Q: The target is the envelope stress induced periplasmic protein from Legionella.

Target sequence: MYKKFLWMAALVCSMVLSQSSFSDSWGCGEGLKSMLQSLKLDDEQKAKIKPMLDQQQASMKDFGTQMSVLDAQIEQQINATKFDQSALDELIDKKAKLIGSMIKTKIMTKMQIYSVLSADQKTELQNMMKKLEDKIAAQFKMCHQND

Starting minibinder: SSSSSSELASQFFQMALDYLQEATEELEEMMEEEEEGDLDGEEEEEMEDEISLLIINILLQADELFDMYEALLAQ

Backbone model:
């Protein structure tokens, strides 16, 4: 339970620090910036990728909103005085379909971005994604000692 | 009255989305400045490097945020 919550906190810390040019210092502050490399995107690549980022962000906000509503509705059914199995089953089905849509959007967006990149750029981006995952896991361990 | 781990995860997810939105807005501003500006070759190369780095930053953070939110919701 706390592992995934702390993982989210580590991600937020990494995102905050990577948006600043001063975040190269050691400790919890050393995040994404030290491992970034420019892909040297040309003007056509930048123009194609920008709308893909905009669409991805809009989709993420929409998924978060829909999931919050569904989770609240499920909680109402759990706390209801009269249990309605049919209503709960419909809500669970909607939640499962929404999770599936999120996975599809993630995969399709990644495929769209890869289709704009050269083979060398794609390989480098994949390397940076792996490094980010490893760094976030390491920073989480370093910053969150056991009580 | 006490927060659940799901509520805290949602709060962190929204904070991360807000940062991602701010980065995307900065990217748009930088792309407009590059298109509008009368830059020499060295200044243009530096601006293109900054834009490319910001794009990569946004891509990496969005991908990780998707992965973490997916994993959280599967709980």
């Amino acid at each position: 339970m706390y592992k995934k919550f702390l993982w989210m906190a580590a991600l937020v810390c990494s995102m905050v620090l990577s948006q600043s040019s001063f975040s190269d210092s050691w400790g919890c502050g050393e995040g994404l910036k030290s491992m970034l490399q420019s892909l040297k995107l040309d003007d056509e690549q930048k123009a194609k990728i920008k709308p893909m980022l905009d669409q991805q962000q809009a989709s993420m906000k929409d998924f978060g909103t829909q999931m919050s509503v569904l989770d609240a509705q499920i909680e109402q059914q759990i706390n209801a005085t009269k249990f309605d199995q049919s209503a709960l089953d419909e809500l669970i089905d909607k939640k499962a379909k929404l999770i599936g849509s999120m996975i599809k959007t993630k995969i399709m967006t990644k495929m769209q971005i890869y289709s704009v990149l050269s083979a060398d750029q794609k390989t480098e981006l994949q390397n940076m994604m792996k490094k980010l995952e490893d760094k976030i896991a390491a920073q989480f361990k370093m910053c969150h000692q056991n009580d | 009255s006490s927060s659940s781990s799901s509520e805290l995860a949602s709060q962190f997810f929204q904070m991360a989305l807000d940062y991602l939105q701010e980065a995307t807005e900065e990217l748009e501003e930088m792309m407009e400045e590059e298109e509008e500006g009368d830059l020499d070759g060295e200044e243009e190369e530096e601006m293109e490097d900054e834009i490319s780095l910001l794009i990569i930053n946004i891509l990496l953070q969005a991908d990780e945020l998707f992965d973490m939110y997916e994993a959280l919701l599967a709980q």

A: All structures and outcomes here are computed by a prediction model rather than measured.

Q: The first trial puts serine in place of Met15 and aspartate in place of Thr24 in the binder's first helix, and tryptophan in place of Leu60 in its second. On the target, these positions respectively touch Val12, hydrogen-bond to Gln57, and rest against Leu125, Met128 and Met129. What happens?

A: The trio is predicted to be strongly deleterious, leaving no reliable pose. Tryptophan may crowd that hydrophobic patch, but no mutation can be singled out.

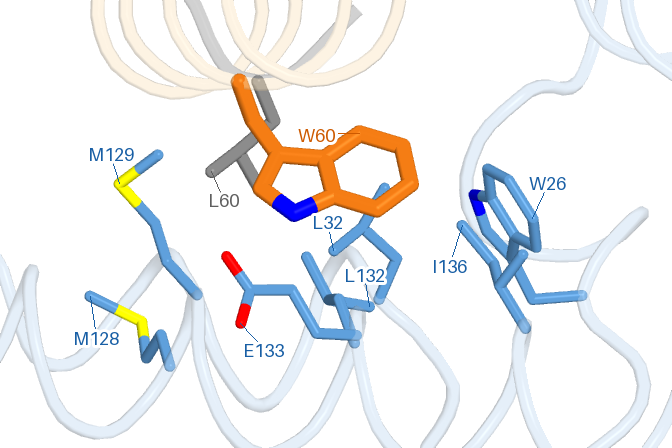
Tryptophan in place of Leu60 near target Met128, Met129 and Leu132, with the old side chain gray, the new orange and target residues blue. The close-ups each come from a single predicted structure, whose polar contacts are dashed; a bond that most other predictions lack is treated as absent in the text.

Q: What about leucine in place of Phe12, phenylalanine in place of Tyr19 and valine in place of Tyr69? Phe12 contacts target Phe5, Met8, Ala9 and Val12; Tyr19 meets target Val16 and Gln19; Tyr69 touches target Met102.

A: They are expected to hurt badly, and the placement becomes uncertain. Shrinking aromatic side chains may leave gaps.

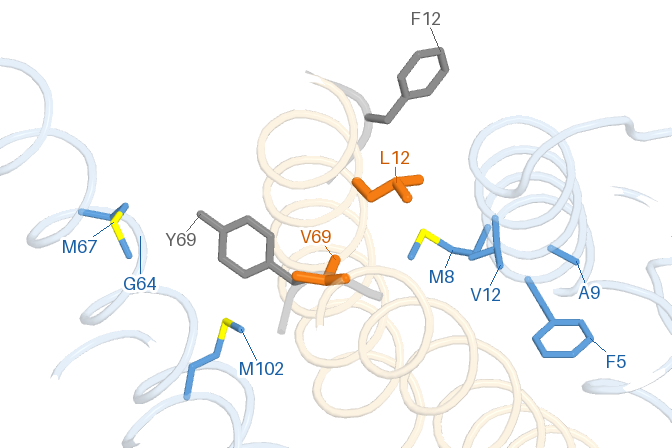
Leucine in place of Phe12 and valine in place of Tyr69, with target Phe5, Met8 and Met102.

Q: And glutamine in place of Met15, methionine in place of Leu60 and glutamate in place of Leu65, which lies against target Leu11 and Met60?

A: Binding is far less likely by the model, which finds no dependable arrangement. Burying glutamate among hydrophobic residues could be costly.

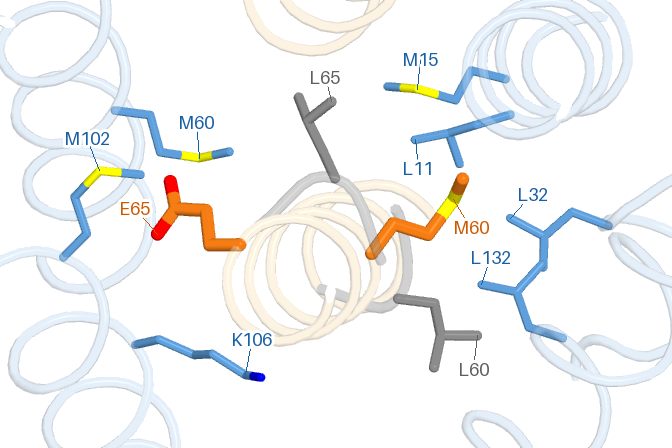
Methionine in place of Leu60 and glutamate in place of Leu65, overlaid on the earlier pose with target Leu11, Met60 and Leu132.

Q: Next come phenylalanine in place of Leu20, tyrosine in place of Glu28 and valine in place of Ile56. Leu20 touches target Met15, Glu28 pairs with target Lys50, and Ile56 contacts target Ser38, Leu39 and Met128.

A: These are expected to reduce affinity sharply. No trustworthy pose emerges, perhaps because a salt bridge and some packing go together.

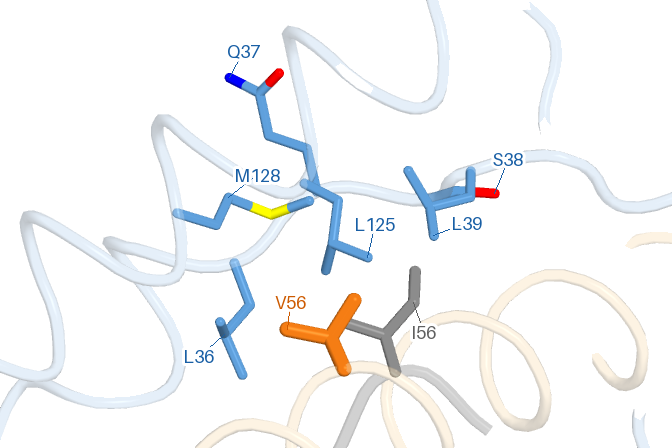
Valine in place of Ile56, with target Ser38, Leu39 and Met128.

Q: How about methionine in place of Gln21, alanine in place of Glu34 and glutamate in place of Gln61? Gln21 hydrogen-bonds to target Lys61, Glu34 sits by target Lys46 and Asp43, and Gln61 meets target Met15, Ser18 and Leu32.

A: The set is predicted to be highly deleterious, with no settled pose. Lost polar bonds or a newly buried charge might be responsible.

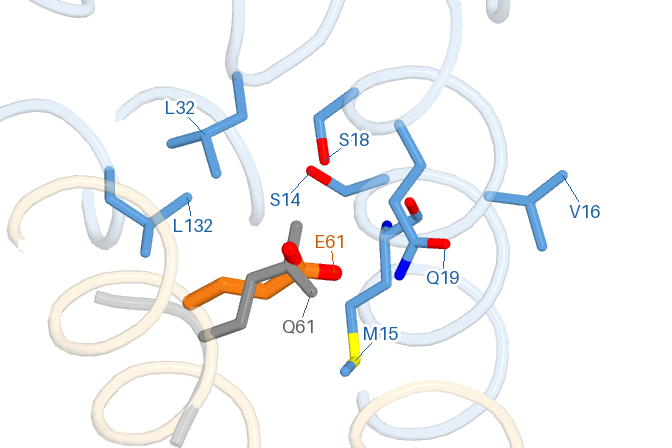
Glutamate in place of Gln61, overlaid on the earlier pose with target Met15, Ser18 and Leu32.

Q: Now take tryptophan in place of Ala16, histidine in place of Tyr19 and histidine in place of Leu72. Ala16 touches target Met15, and Leu72, near the binder's end, grazes target Lys4.

A: By the model, binding is much more likely, and this becomes the best design so far. Trp16 covers target Val12, Cys13 and Val16, His72 meets target Phe5, and His19 only brushes target Val16. Binder Asp18 also gains a salt bridge to target Lys61. The large ring plausibly buries surface that alanine cannot reach, though its share is not isolated.

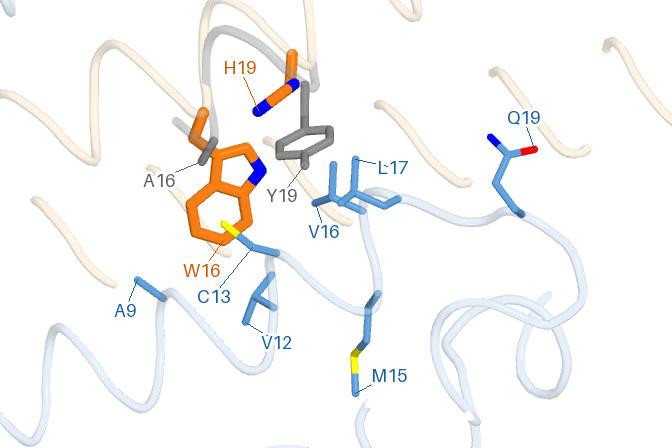
Tryptophan in place of Ala16 and histidine in place of Tyr19, with target Val12, Cys13 and Val16.

Q: On that design, what about valine in place of Ile56, glutamine in place of Ala62 and isoleucine in place of Glu70? Ile56 contacts target Leu39 and Met128, and Ala62 skims target Gln56. Glu70 touches target Met102 and Ile103 and pairs with target Lys106.

A: The combination is expected to hurt greatly and yields no reliable pose. Valine at 56 recurs here, so thinner packing is one suspect.

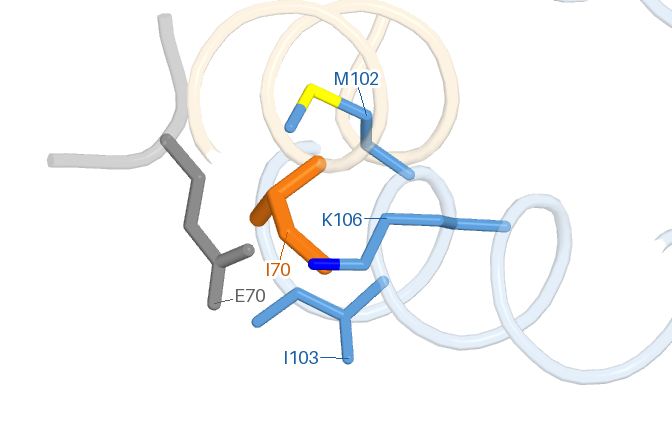
Isoleucine in place of Glu70, overlaid on the earlier pose with target Met102, Ile103 and Lys106.

Q: And just lysine in place of Asn57, which rests on target Leu36 from the second helix?

A: It is predicted to be strongly deleterious. The pose shifts, with lysine contacting target Leu17, Ser18 and Phe22 and hydrogen-bonding to the backbone of target Leu17 and Gln19. The long, charged chain may not fit the original site.

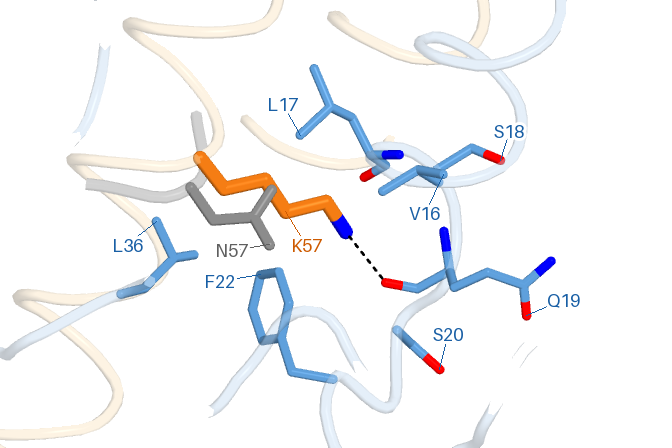
Lysine in place of Asn57, with target Leu17, Gln19, Phe22 and Leu36.

Q: Then consider glutamate in place of Gln14, alanine in place of Glu28 and tryptophan in place of Asn57. Gln14 lightly touches target Lys61, Gly64 and Thr65; Glu28 still pairs with target Lys50.

A: Affinity is expected to fall steeply, and no pose is convincing. Position 57 may again lack room, though the salt bridge is also removed.

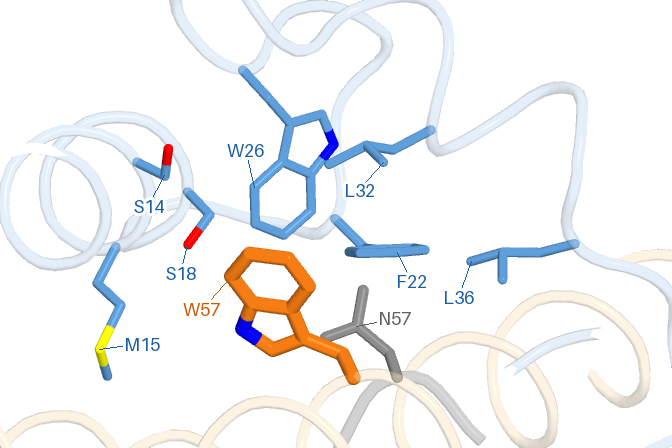
Tryptophan in place of Asn57, with target Phe22, Trp26 and Leu36.

Q: What of leucine in place of Asp49, glutamate in place of Leu59 and glutamine in place of Glu64? Asp49 pairs with target Lys40, Leu59 contacts target Leu53 and Ile113, and Glu64 touches target Ile136.

A: The model makes binding far less likely and cannot place the binder firmly. A charge in Leu59's greasy site is a plausible cause.

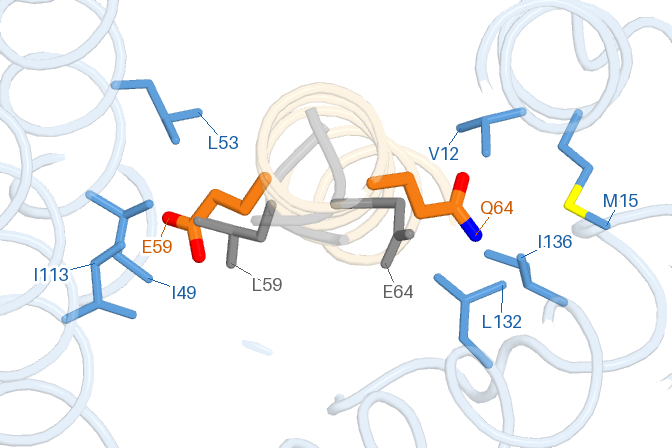
Glutamate in place of Leu59 and glutamine in place of Glu64, overlaid on the earlier pose with target Leu53, Ile113 and Ile136.

Q: How about arginine in place of Glu34, valine in place of Glu48 and proline in place of Glu70? Glu34 and Glu48 both pair with target Lys46, close to target Asp43.

A: They are predicted to be severely deleterious, with the pose left uncertain. Salt bridges are removed, and proline probably disrupts the second helix.

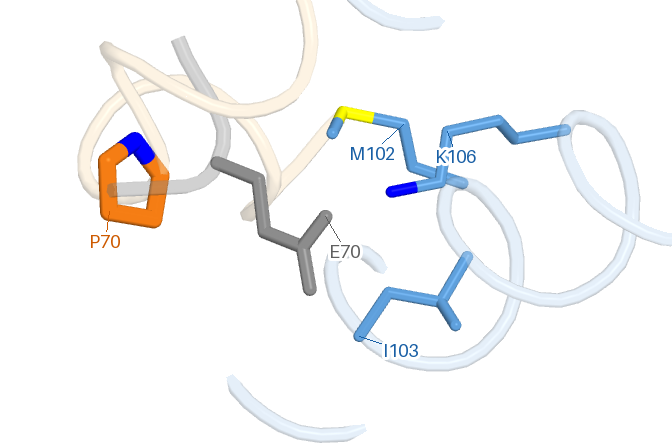
Proline in place of Glu70, overlaid on the earlier pose with target Met102, Ile103 and Lys106.

Q: Next are asparagine in place of Thr24, glutamate in place of Leu53 and methionine in place of Glu64. Thr24 meets target Lys50 and Gln57, binder Leu53 lies on target Leu36, Gln37 and Ser38, and Glu64 touches target Ile136.

A: Together they are expected to enhance affinity, and all are carried forward. Asn24 hydrogen-bonds to target Lys50, Asp54 and Gln57. Glu53 pairs with target Lys33 and hydrogen-bonds to target Gln37, while Met64 contacts target Leu132 and Ile136. Each seems better matched to its polar or hydrophobic surroundings, but the credit is shared.

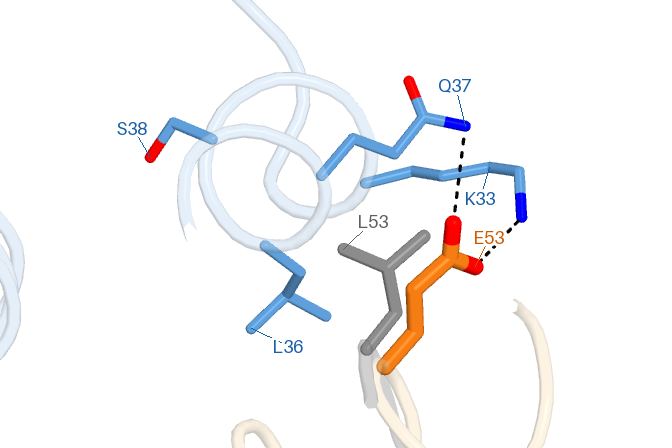
Glutamate in place of Leu53, with target Lys33, Leu36 and Gln37.

Q: What does isoleucine in place of Glu70 do alone, where the glutamate still pairs with target Lys106?

A: It is predicted to be neutral and is not kept. Isoleucine retains the contacts with target Met102 and Ile103, and binder Asp63 picks up target Lys106, perhaps compensating. This suggests its companions caused the earlier setback, although the background differs.

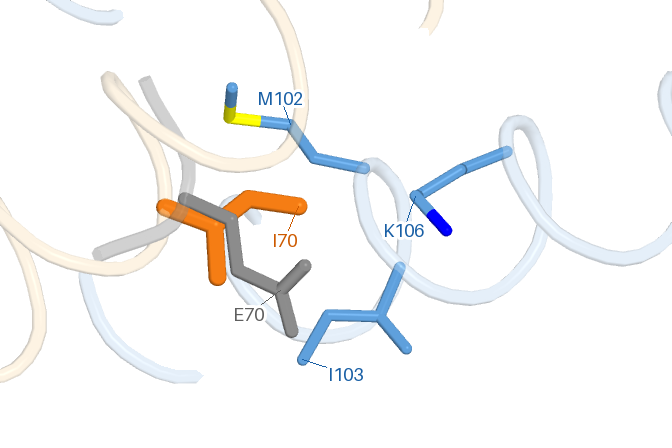
Isoleucine in place of Glu70, with target Met102, Ile103 and Lys106.

Q: And histidine in place of Ser10, a first-helix residue with no consistent target contact?

A: This mutation is predicted to be beneficial and joins the best design so far. His10 lies against target Met67, Ser68 and Asp71, hydrogen-bonding to the last. Its ring apparently bridges a gap too wide for serine.

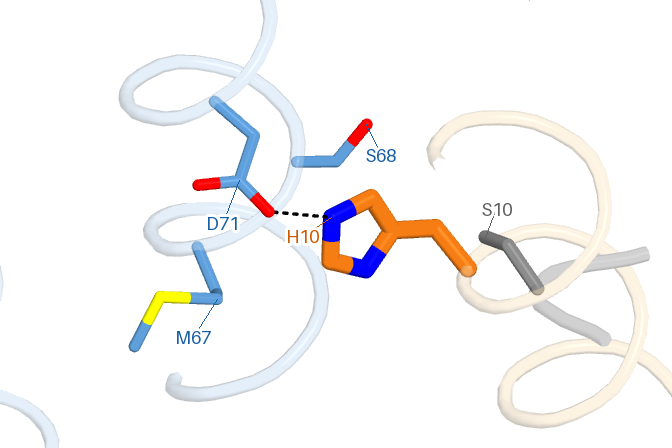
Histidine in place of Ser10, with target Met67, Ser68 and Asp71.

Q: What about tyrosine in place of Asp18, threonine in place of Gln21 and tryptophan in place of Asp49? The aspartates pair with target Lys61 and Lys40 respectively, while Gln21 grazes target Gln57 and Lys61.

A: These are expected to hurt. Tyr18 finds no lasting partner, Thr21 brushes target Gln57, and Trp49 leans on target Lys40. The rings probably cannot replace the charge pairing, even though binder Glu48 takes up that lysine.

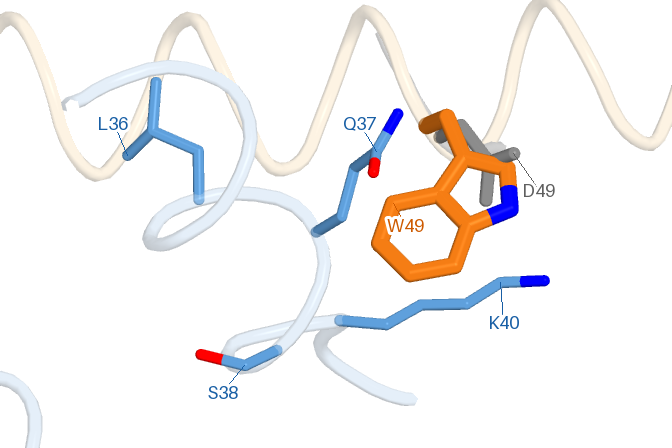
Tryptophan in place of Asp49, with target Gln37, Ser38 and Lys40.

Q: And tyrosine in place of Phe13, leucine in place of Glu48 and isoleucine in place of Met68? Phe13 contacts target Met60 and Gly64, Glu48 has a backbone hydrogen bond with target Lys46, and Met68 touches target Ala10.

A: Binding is much less likely, by the model. The pose moves, Tyr13 meets target Met102, and Leu48 and Ile68 make no steady contact. The added hydroxyl may suit Phe13's close-packed site poorly.

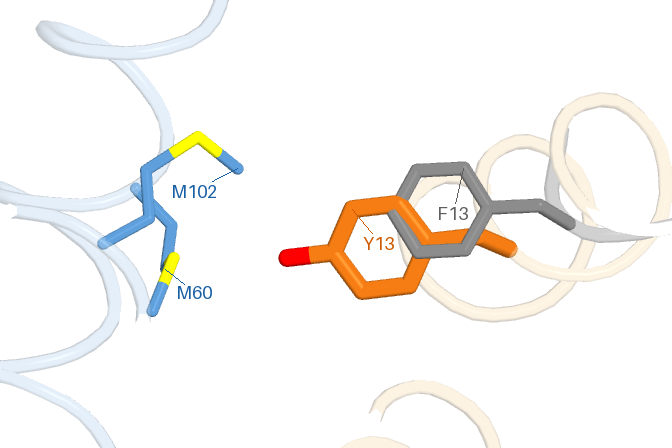
Tyrosine in place of Phe13, with the old binder overlaid on the new pose beside target Met60 and Met102.

Q: Which design is best overall?

A: The one from the His10 trial, also carrying Trp16, His19, Asn24, Glu53, Met64 and His72. It is predicted to be far more likely to bind than the start, with a confidently modelled interface.

Final sequence: SSSSSSELAHQFFQMWLDHLQEANEELEEMMEEEEEGDLDGEEEEEMEDEISELIINILLQADMLFDMYEAHLAQ

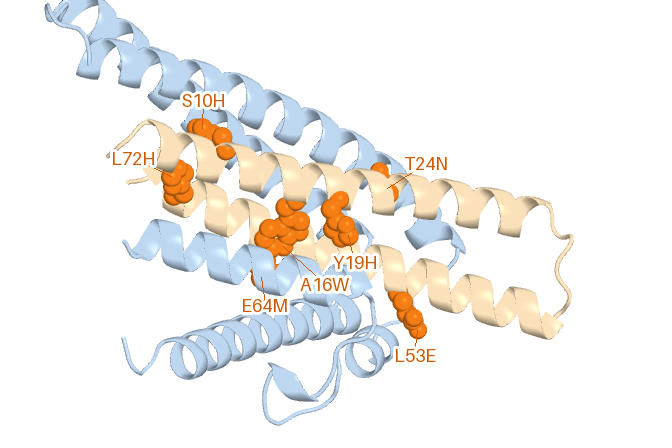
The final complex, with the target pale blue, the binder pale orange and side chains that differ from the start as orange spheres.

Q: What does this target want from a binder?

A: The predictions favor hydrophobic packing flanked by matched polar groups. On the binder, that means aromatics at 12, 13 and 16, the last now against target Ala10 and Ser14, and aliphatic chains at 56, 59, 60 and 64 against the target's leucines, isoleucines and methionines. Acids at 18, 28, 49 and 53 pair with target lysines, His10 reaches target Asp71, and Asn24 supplies hydrogen bonds. Position 70 accepts glutamate or isoleucine.

The clearest thing to avoid is lysine at 57, where compact asparagine is favored. Less certainly, since these mutations come in groups, the predictions disfavor charges at 59 or 65, shrinking Ile56, proline within a helix, and trading the lysine-facing aspartates for rings.